Mutating a nanobody against ribonuclease P protein component

The target is ribonuclease P protein component: MRYRPLRHNSEFGRVYARGKAYVDHALVLYVLKTRAKQTRVGLTATKKVGCAVQRNRARRVMKAAIDEHLDYNIGGYNLIFVARAATPRLKSWQVSRAVARLFRAAGLPDKALRPDAPPPASRPPRRPSGPAPEDAAP

The starting nanobody, numbered sequentially along its chain, is: QVQLQESGGGLVQPGGSLRLSCAASGFTDDDYQIRWYRQAPGEEREFVAFIILFIDFTNYADSVKGRFTISRDNGKNTLYLQMNSLKPEDTAVYFCVAKTLFGNESWGQGTQVTVSS

Predicted complex (target, then binder):
Amino acid sequence: MRYRPLRHNSEFGRVYARGKAYVDHALVLYVLKTRAKQTRVGLTATKKVGCAVQRNRARRVMKAAIDEHLDYNIGGYNLIFVARAATPRLKSWQVSRAVARLFRAAGLPDKALRPDAPPPASRPPRRPSGPAPEDAAP
Amino acid sequence: QVQLQESGGGLVQPGGSLRLSCAASGFTDDDYQIRWYRQAPGEEREFVAFIILFIDFTNYADSVKGRFTISRDNGKNTLYLQMNSLKPEDTAVYFCVAKTLFGNESWGQGTQVTVSS
């Protein structure tokens, strides 16, 4: 994990109480602007997401998306990413796109938009493969 | 529209307990916070505690941590604030507040708590 975590209930509480929420089908993002030089990040996956396996997957796919989009050197934010029931069932590229949408809505810098950024994880190209439909992002 | 009604206030001796109720109606979803604030005469409003319903996250002011507990009634839209080990400095009007994810707030009318020997 390349960002500084939120660790204590009081830190999460401050973000939930004073921060602004941005909602996507894949996850919720809380943003609190701070005076700190470093951005700190919290991840929440409760039992409403599912069992322990589903909660661990939700955290993994969100961490991967955060690593693709968040510049660890931006300052002045405490962020909480909250998994939803859909999160553990989504492909990594779908969660990555949801994080991009949330960053845009929140006005956060997105490092994946830099000219020399590596491409984010993507779904395979579509091909004529048979009767079963592929998963698609909305 | 969200409507809130507090109840359960009253007079209690130091060290005593009270349970406040916040009855809520008009909620369309679980996507909101319920917050408790208090205001003593001549003072500014003070944060007490909150719960985020869709993740069951609770947070308390340091002055009440360990003494006050939020709970929810299953099957009703009623939240409780259990107040134990009450002190004279807990004397105030207590308000419950619903805050949506979009920042809109709805306030109750308040209930008086008086802690006096």

All structures and effects on binding described here are computed predictions, not laboratory measurements.

What does p.Phe102Arg do to target engagement, given that the binder's Phe102, in CDR3, has no steady target contact? Engagement is predicted to strengthen, and this becomes the working design. Arg102 makes no steady contact either, and hydrogen bonds to the target's Asn9 and Lys48 disappear, so the contacts leave the gain unexplained.

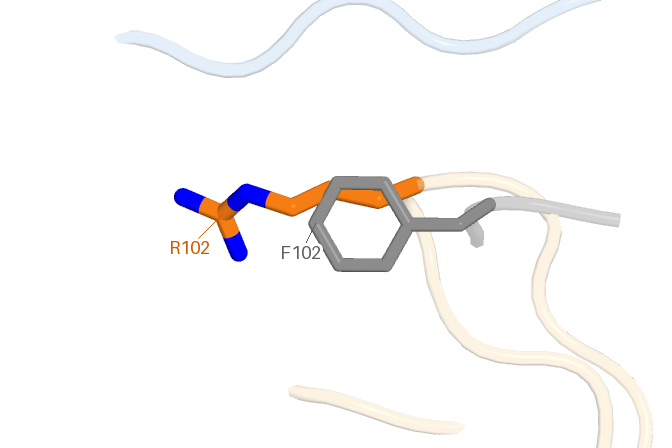
Position 102 in p.Phe102Arg, with no target residue near enough to draw; close-ups show old side chains in gray, new ones in orange and target residues in blue. Here and below, any dashes link polar atoms that lie close in one sampled model; the description keeps to bonds found in a majority of the models.

The binder's Phe50, in CDR2, rests against the target's Gly13, Tyr16 and Ala17. Would p.Phe50Trp cost the working design its grip? Yes, the predicted grip loosens sharply, and the mutation is dropped. The model cannot place the binder reliably, perhaps because the larger indole ring does not fit against this helix.

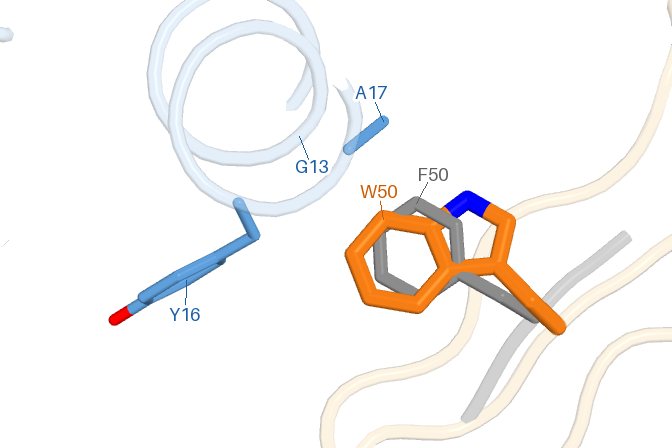
The p.Phe50Trp site with target Gly13, Tyr16 and Ala17.

Gln33, in the binder's CDR1, hydrogen-bonds to the backbone of target Tyr16, while binder Ile55 touches Tyr16, Thr44 and Thr46. Do p.Gln33Glu and p.Ile55Arg together make a better binder? No, a far worse one is predicted, and both are discarded. No dependable complex emerges. Glutamate lacks glutamine's hydrogen-bond donor and arginine brings charge to a nonpolar contact, so either could be responsible.

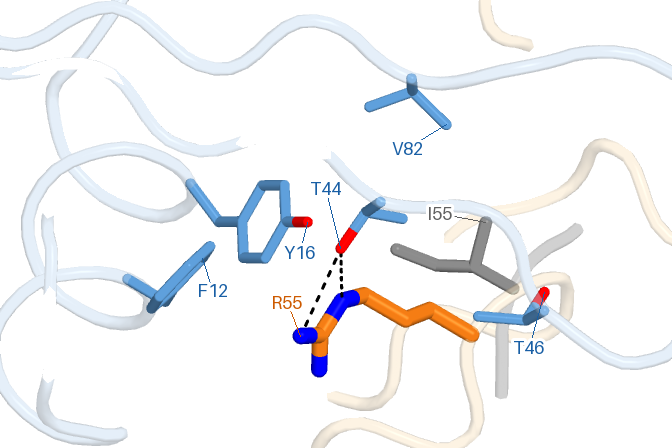
The p.Ile55Arg site with target Phe12, Tyr16, Thr44, Thr46 and Val82.

Would p.Gln33Trp, p.Ile52Phe and p.Phe54Asp disrupt binding, when the binder's Gln33 bonds to the target's Tyr16 backbone, Ile52 leans on Tyr16, and Phe54 covers Val28 and Val82? Yes, modelled binding is severely disrupted, and the working design stays. The binder's placement becomes uncertain. Crowding around Tyr16 and a charge beside the valines are both plausible causes.

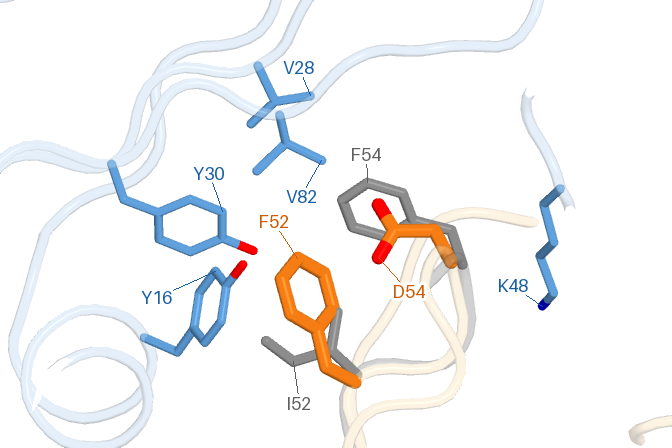
The p.Phe54Asp and p.Ile52Phe sites, laid onto the earlier design's pose, with target Tyr16, Val28, Tyr30, Lys48 and Val82.

The binder's Arg35 lies against target Ala17 and hydrogen-bonds to its backbone. In the model, does p.Arg35Gln tighten or loosen the complex? It loosens it and is not kept. No reliable binding arrangement is found; glutamine may be too short to reach the backbone as arginine does.

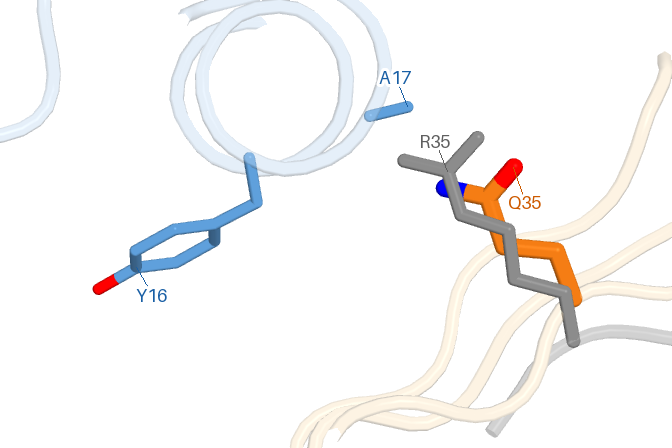
The p.Arg35Gln site with target Tyr16 and Ala17.

Compared with the working design, does p.Thr100Ser, at a CDR3 residue with no steady target contact, improve binding? No, predicted binding is about on a par, and threonine stays. Serine also makes no lasting contact, so the missing methyl group seems to matter little here.

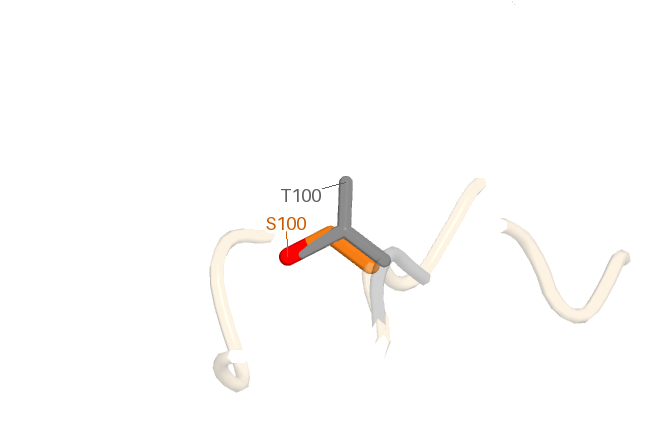
The p.Thr100Ser site, with no target residue near enough to draw.

The binder's Asp29 forms a salt bridge with target Lys48, and its Asn59 grazes Asn9 and Gly13. How do p.Asp29Asn and p.Asn59Gly affect engagement? It is predicted to strengthen, and both join the working design. Neither new residue holds a target contact, but binder Asp31 gains a salt bridge with Arg84, while Gln33 loses its bond to Tyr16 and Leu101 leaves Ala21. The new charge pair may help, though neither mutation can be credited alone.

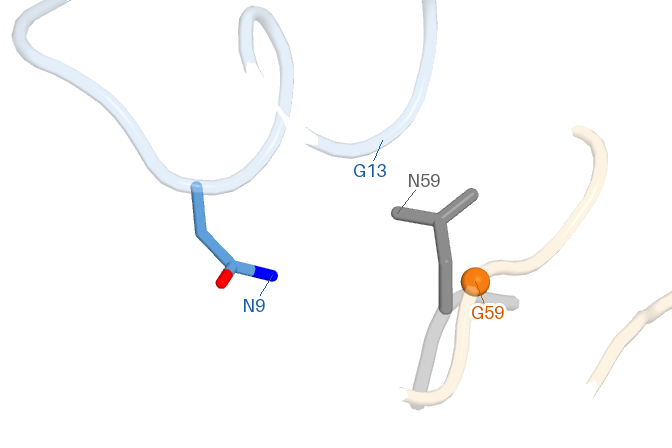
The p.Asn59Gly site with target Asn9 and Gly13.

Binder Asp30 now pairs with target Lys48, Phe54 touches Val82, and Phe57 lies across Asn9, Phe12, Gly13 and Tyr16. Would a design with p.Asp30Glu, p.Phe54Arg and p.Phe57Tyr lose grip? Yes, a much looser grip is expected, and all are rejected. The model settles on no trustworthy complex. Arginine may be unwelcome near the target's positive Lys48, or the tyrosine hydroxyl may crowd the helix; this design cannot separate the causes.

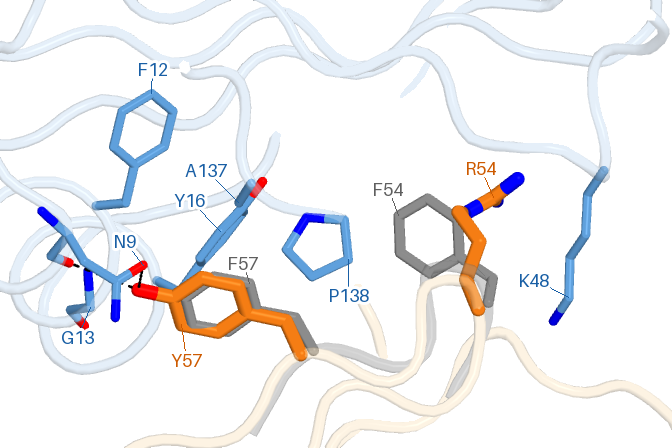
The p.Phe57Tyr and p.Phe54Arg sites with target residues including Asn9, Phe12, Gly13, Tyr16 and Lys48.

Do p.Phe50Gln, p.Leu53Ile and p.Phe54Leu make a better binder, where Phe50 covers the target's Gly13, Tyr16 and Ala17, Leu53 brushes Lys48, and Phe54 meets Val82? No, the prediction is far worse, and none is retained. The binder has no convincing placement. Losing the ring at position 50 is a reasonable suspect, although the other mutations may contribute.

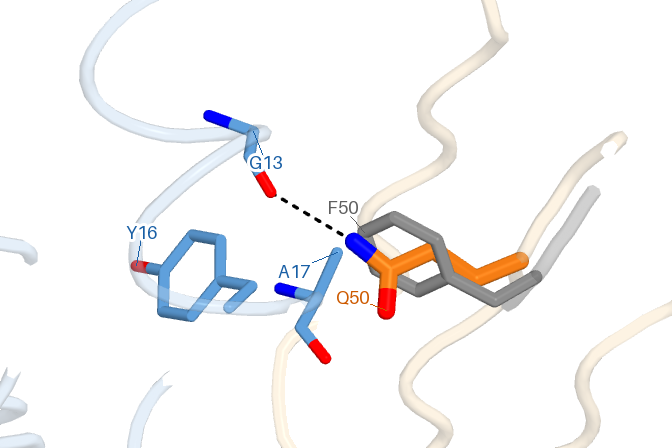
The p.Phe50Gln site with target Gly13, Tyr16 and Ala17.

Would p.Thr100Ser disrupt binding in the present working design, where binder Thr100 still lacks a steady target contact? No, it enhances predicted binding and is carried forward. Ser100 itself holds no contact, but binder Asp56 gains a salt bridge with target Lys48, Leu101 reaches Val28, and Arg102 meets Val23. Serine may let the loop settle differently; its earlier neutral result suggests that any benefit depends on the surrounding sequence.

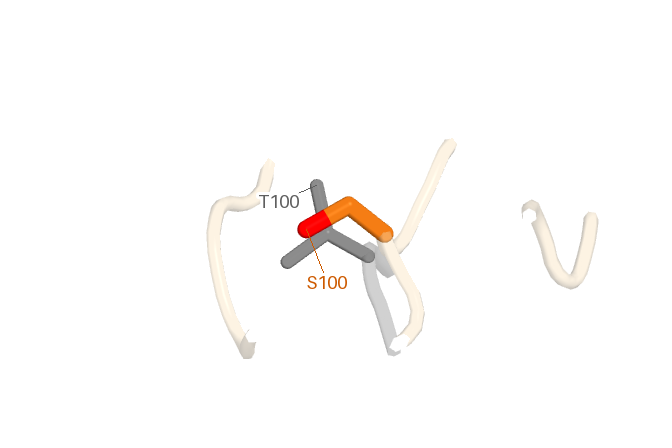
Binder position 100 in p.Thr100Ser, with no target residue close enough to show.

The binder's Ile52 sits against target Tyr16, and its Phe54 against Val28 and Val82. Do p.Ile52Asn and p.Phe54Trp tighten or loosen the modelled complex? They loosen it greatly and are set aside. Asn52 hydrogen-bonds to Tyr30, and Trp54 touches Val28, Tyr30 and Val82 while bonding through its backbone to Lys48. However, the Asp56 salt bridge goes, as do the contacts of Ile55 with Thr44 and Leu101 with Val28. The new interactions apparently cannot replace these and the packing on Tyr16.

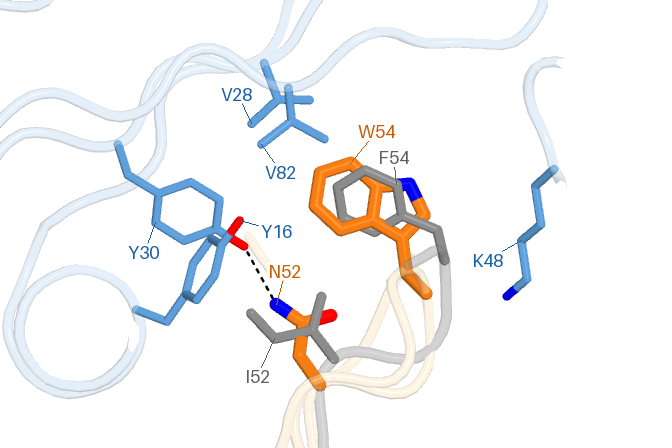
The p.Phe54Trp and p.Ile52Asn sites with target Tyr16, Val28, Tyr30, Lys48 and Val82.

Binder Lys99 has no steady target contact in the working design. Does p.Lys99Ile improve binding? No, computed binding is roughly level, and lysine remains. Isoleucine finds no partner either, and Arg102 slips off target Val23. Position 99 seems to contribute little at this stage.

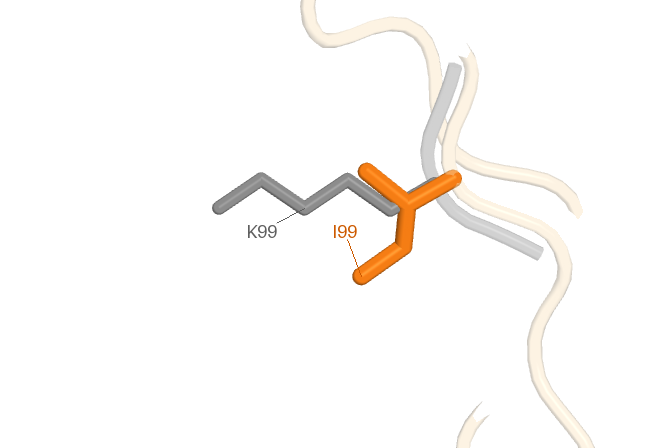
The p.Lys99Ile site, with no target residue near enough to draw.

What follows from p.Phe50Arg, which replaces the binder's ring against target Gly13, Tyr16 and Ala17? Much weaker engagement is predicted, so phenylalanine stays. No credible complex forms in the model. Since tryptophan also fares badly, this spot probably needs both phenylalanine's size and its nonpolar character.

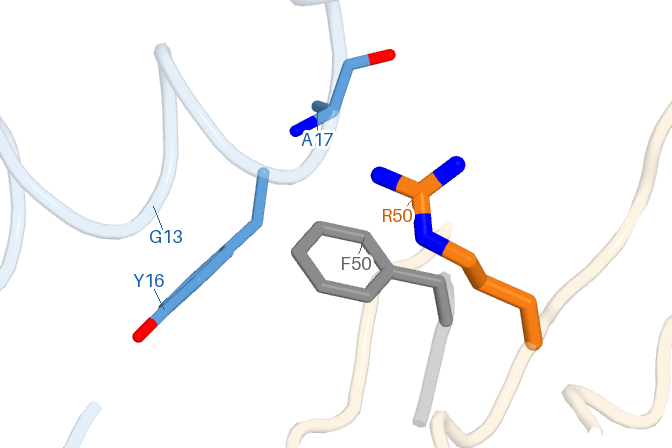
The p.Phe50Arg site with target Gly13, Tyr16 and Ala17.

Binder Gln33 is once more hydrogen-bonded to the backbone of target Tyr16. Would p.Gln33Asn loosen the grip? Yes, the predicted loss is large, and the mutation is rejected. Asn33 only skims Tyr30, the Asp31 salt bridge with Arg84 disappears, and binder residues 101 and 102 leave Val28 and Val23. The same amide on a shorter arm probably cannot reach the backbone.

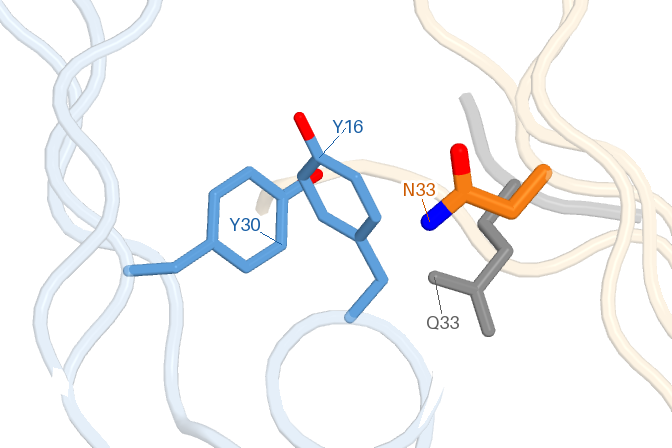
The p.Gln33Asn site with target Tyr16 and Tyr30.

Does p.Asp56Phe, which replaces a CDR2 salt-bridge partner of target Lys48, make a better binder? No, a worse one is predicted, and aspartate is kept. Phe56 finds no steady contact. The binder's framework Arg72 no longer sits near the like-charged Lys48, but that relief apparently does not repay the lost salt bridge.

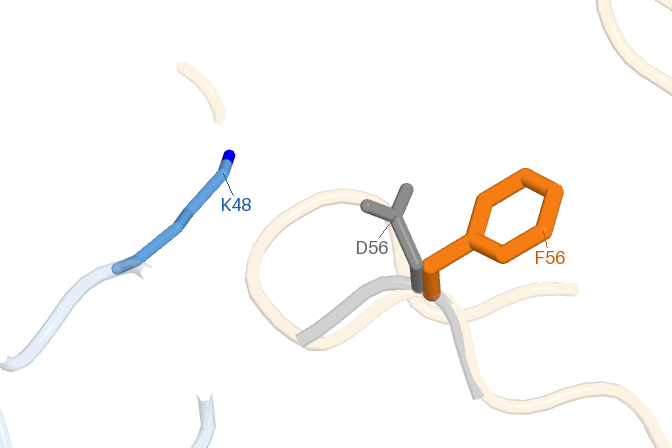
The p.Asp56Phe site with target Lys48.

Would p.Asn104Gly, at a CDR3 position without steady target contact, disrupt binding? No, modelled binding improves, and this becomes the working design. Gly104 makes no lasting contact, Ile55 leaves target Thr44, Leu101 leaves Val23 and Val28, and Arg102 approaches the positive Arg84. These changes do not explain the gain, though glycine might ease the loop's backbone geometry.

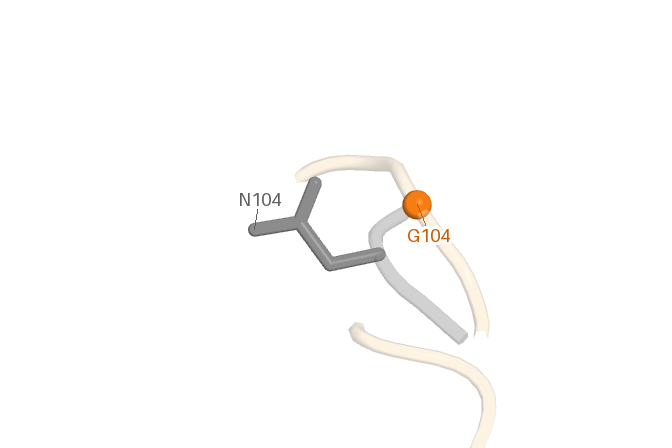
The p.Asn104Gly site, with no target residue near enough to draw.

Binder Phe54 covers target Val28 and Val82, Leu101 touches Ala21, and Arg102 touches Val23 while lying close to Arg84. Do p.Phe54Leu, p.Leu101Met and p.Arg102Leu tighten or loosen the modelled complex? They tighten it, and all are adopted. Leu54 lightly brushes Val28, Lys48, Val82 and Arg84, Met101 spans Ala21, Val23 and Val28, and Leu102 keeps the Val23 contact without the like-charge pairing. Ile55 also regains Thr44. Broader nonpolar packing and less repulsion may both help, but no mutation is isolated.

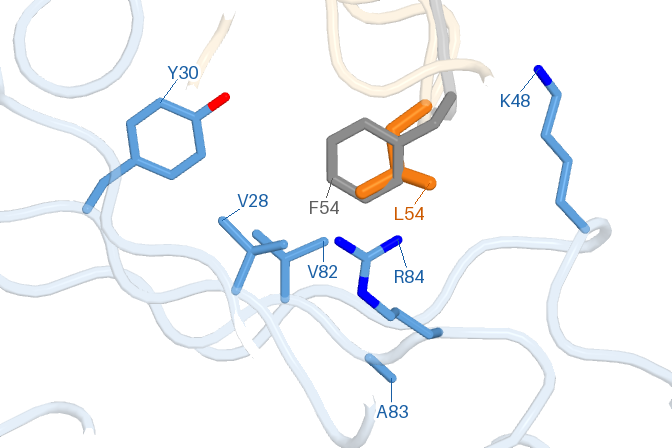
The p.Phe54Leu site with target Val28, Tyr30, Lys48, Val82, Ala83 and Arg84.

The binder's Asp30 only just reaches target Lys48, while Met101 lies over Ala21, Val23 and Val28. Do p.Asp30Glu and p.Met101Arg improve on the working design? No, predicted binding declines steeply, and neither is kept. The binder can no longer be placed with confidence. Arginine probably suits this nonpolar patch poorly, although Glu30 appears only in designs that fare badly and cannot be cleared.

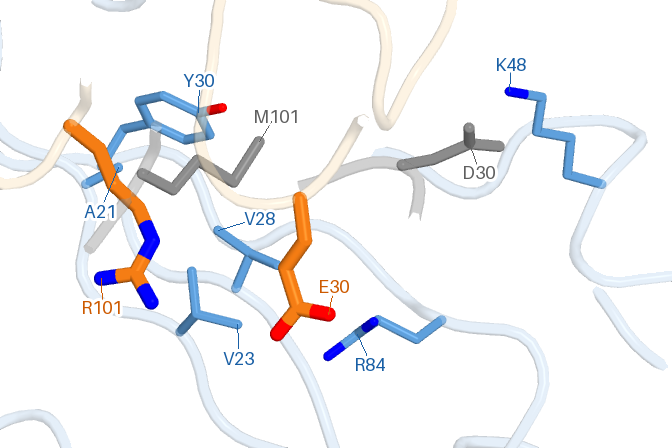
The p.Met101Arg and p.Asp30Glu sites with target Ala21, Val23, Val28, Tyr30, Lys48 and Arg84.

The best design overall carries p.Asp29Asn, p.Phe54Leu, p.Asn59Gly, p.Thr100Ser, p.Leu101Met, p.Phe102Leu (by way of arginine) and p.Asn104Gly. It is predicted to bind far better than the start, with a confidently modelled interface.

Its sequence is: QVQLQESGGGLVQPGGSLRLSCAASGFTNDDYQIRWYRQAPGEEREFVAFIILLIDFTGYADSVKGRFTISRDNGKNTLYLQMNSLKPEDTAVYFCVAKSMLGGESWGQGTQVTVSS

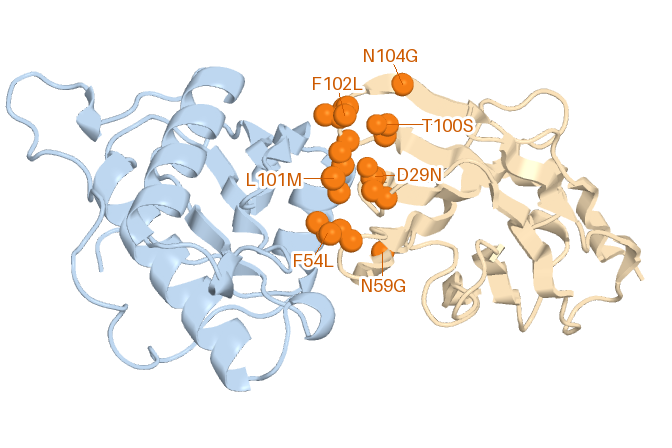
The whole final complex, with the target pale blue, the binder pale orange and side chains that differ from the start as orange spheres.

The predictions favor a binder that fits closely around the target's helical Tyr16 and Ala17. Binder Phe50, Ile52, Ile55 and Phe57 supply the nonpolar packing in this region, while Gln33 and Arg35 provide polar side chains long enough to reach the target's backbone. The evidence is clearest for positions 33, 35 and 50, each tested alone.

Beside that core, the predictions favor nonpolar residues at binder positions 101 and 102 against the target's Ala21, Val23 and Val28, and leucine or phenylalanine at 54 near Val82. Aspartates at 31 and 56 complement the positive Arg84 and Lys48, and the backbone of Leu53 also bonds to Lys48. Small residues at 100 and 104 appear to help indirectly. The changes to avoid are extra bulk or charge at 50, shorter side chains at 33 or 35, loss of the acid at 56 and, less certainly, charged residues on the nonpolar patches.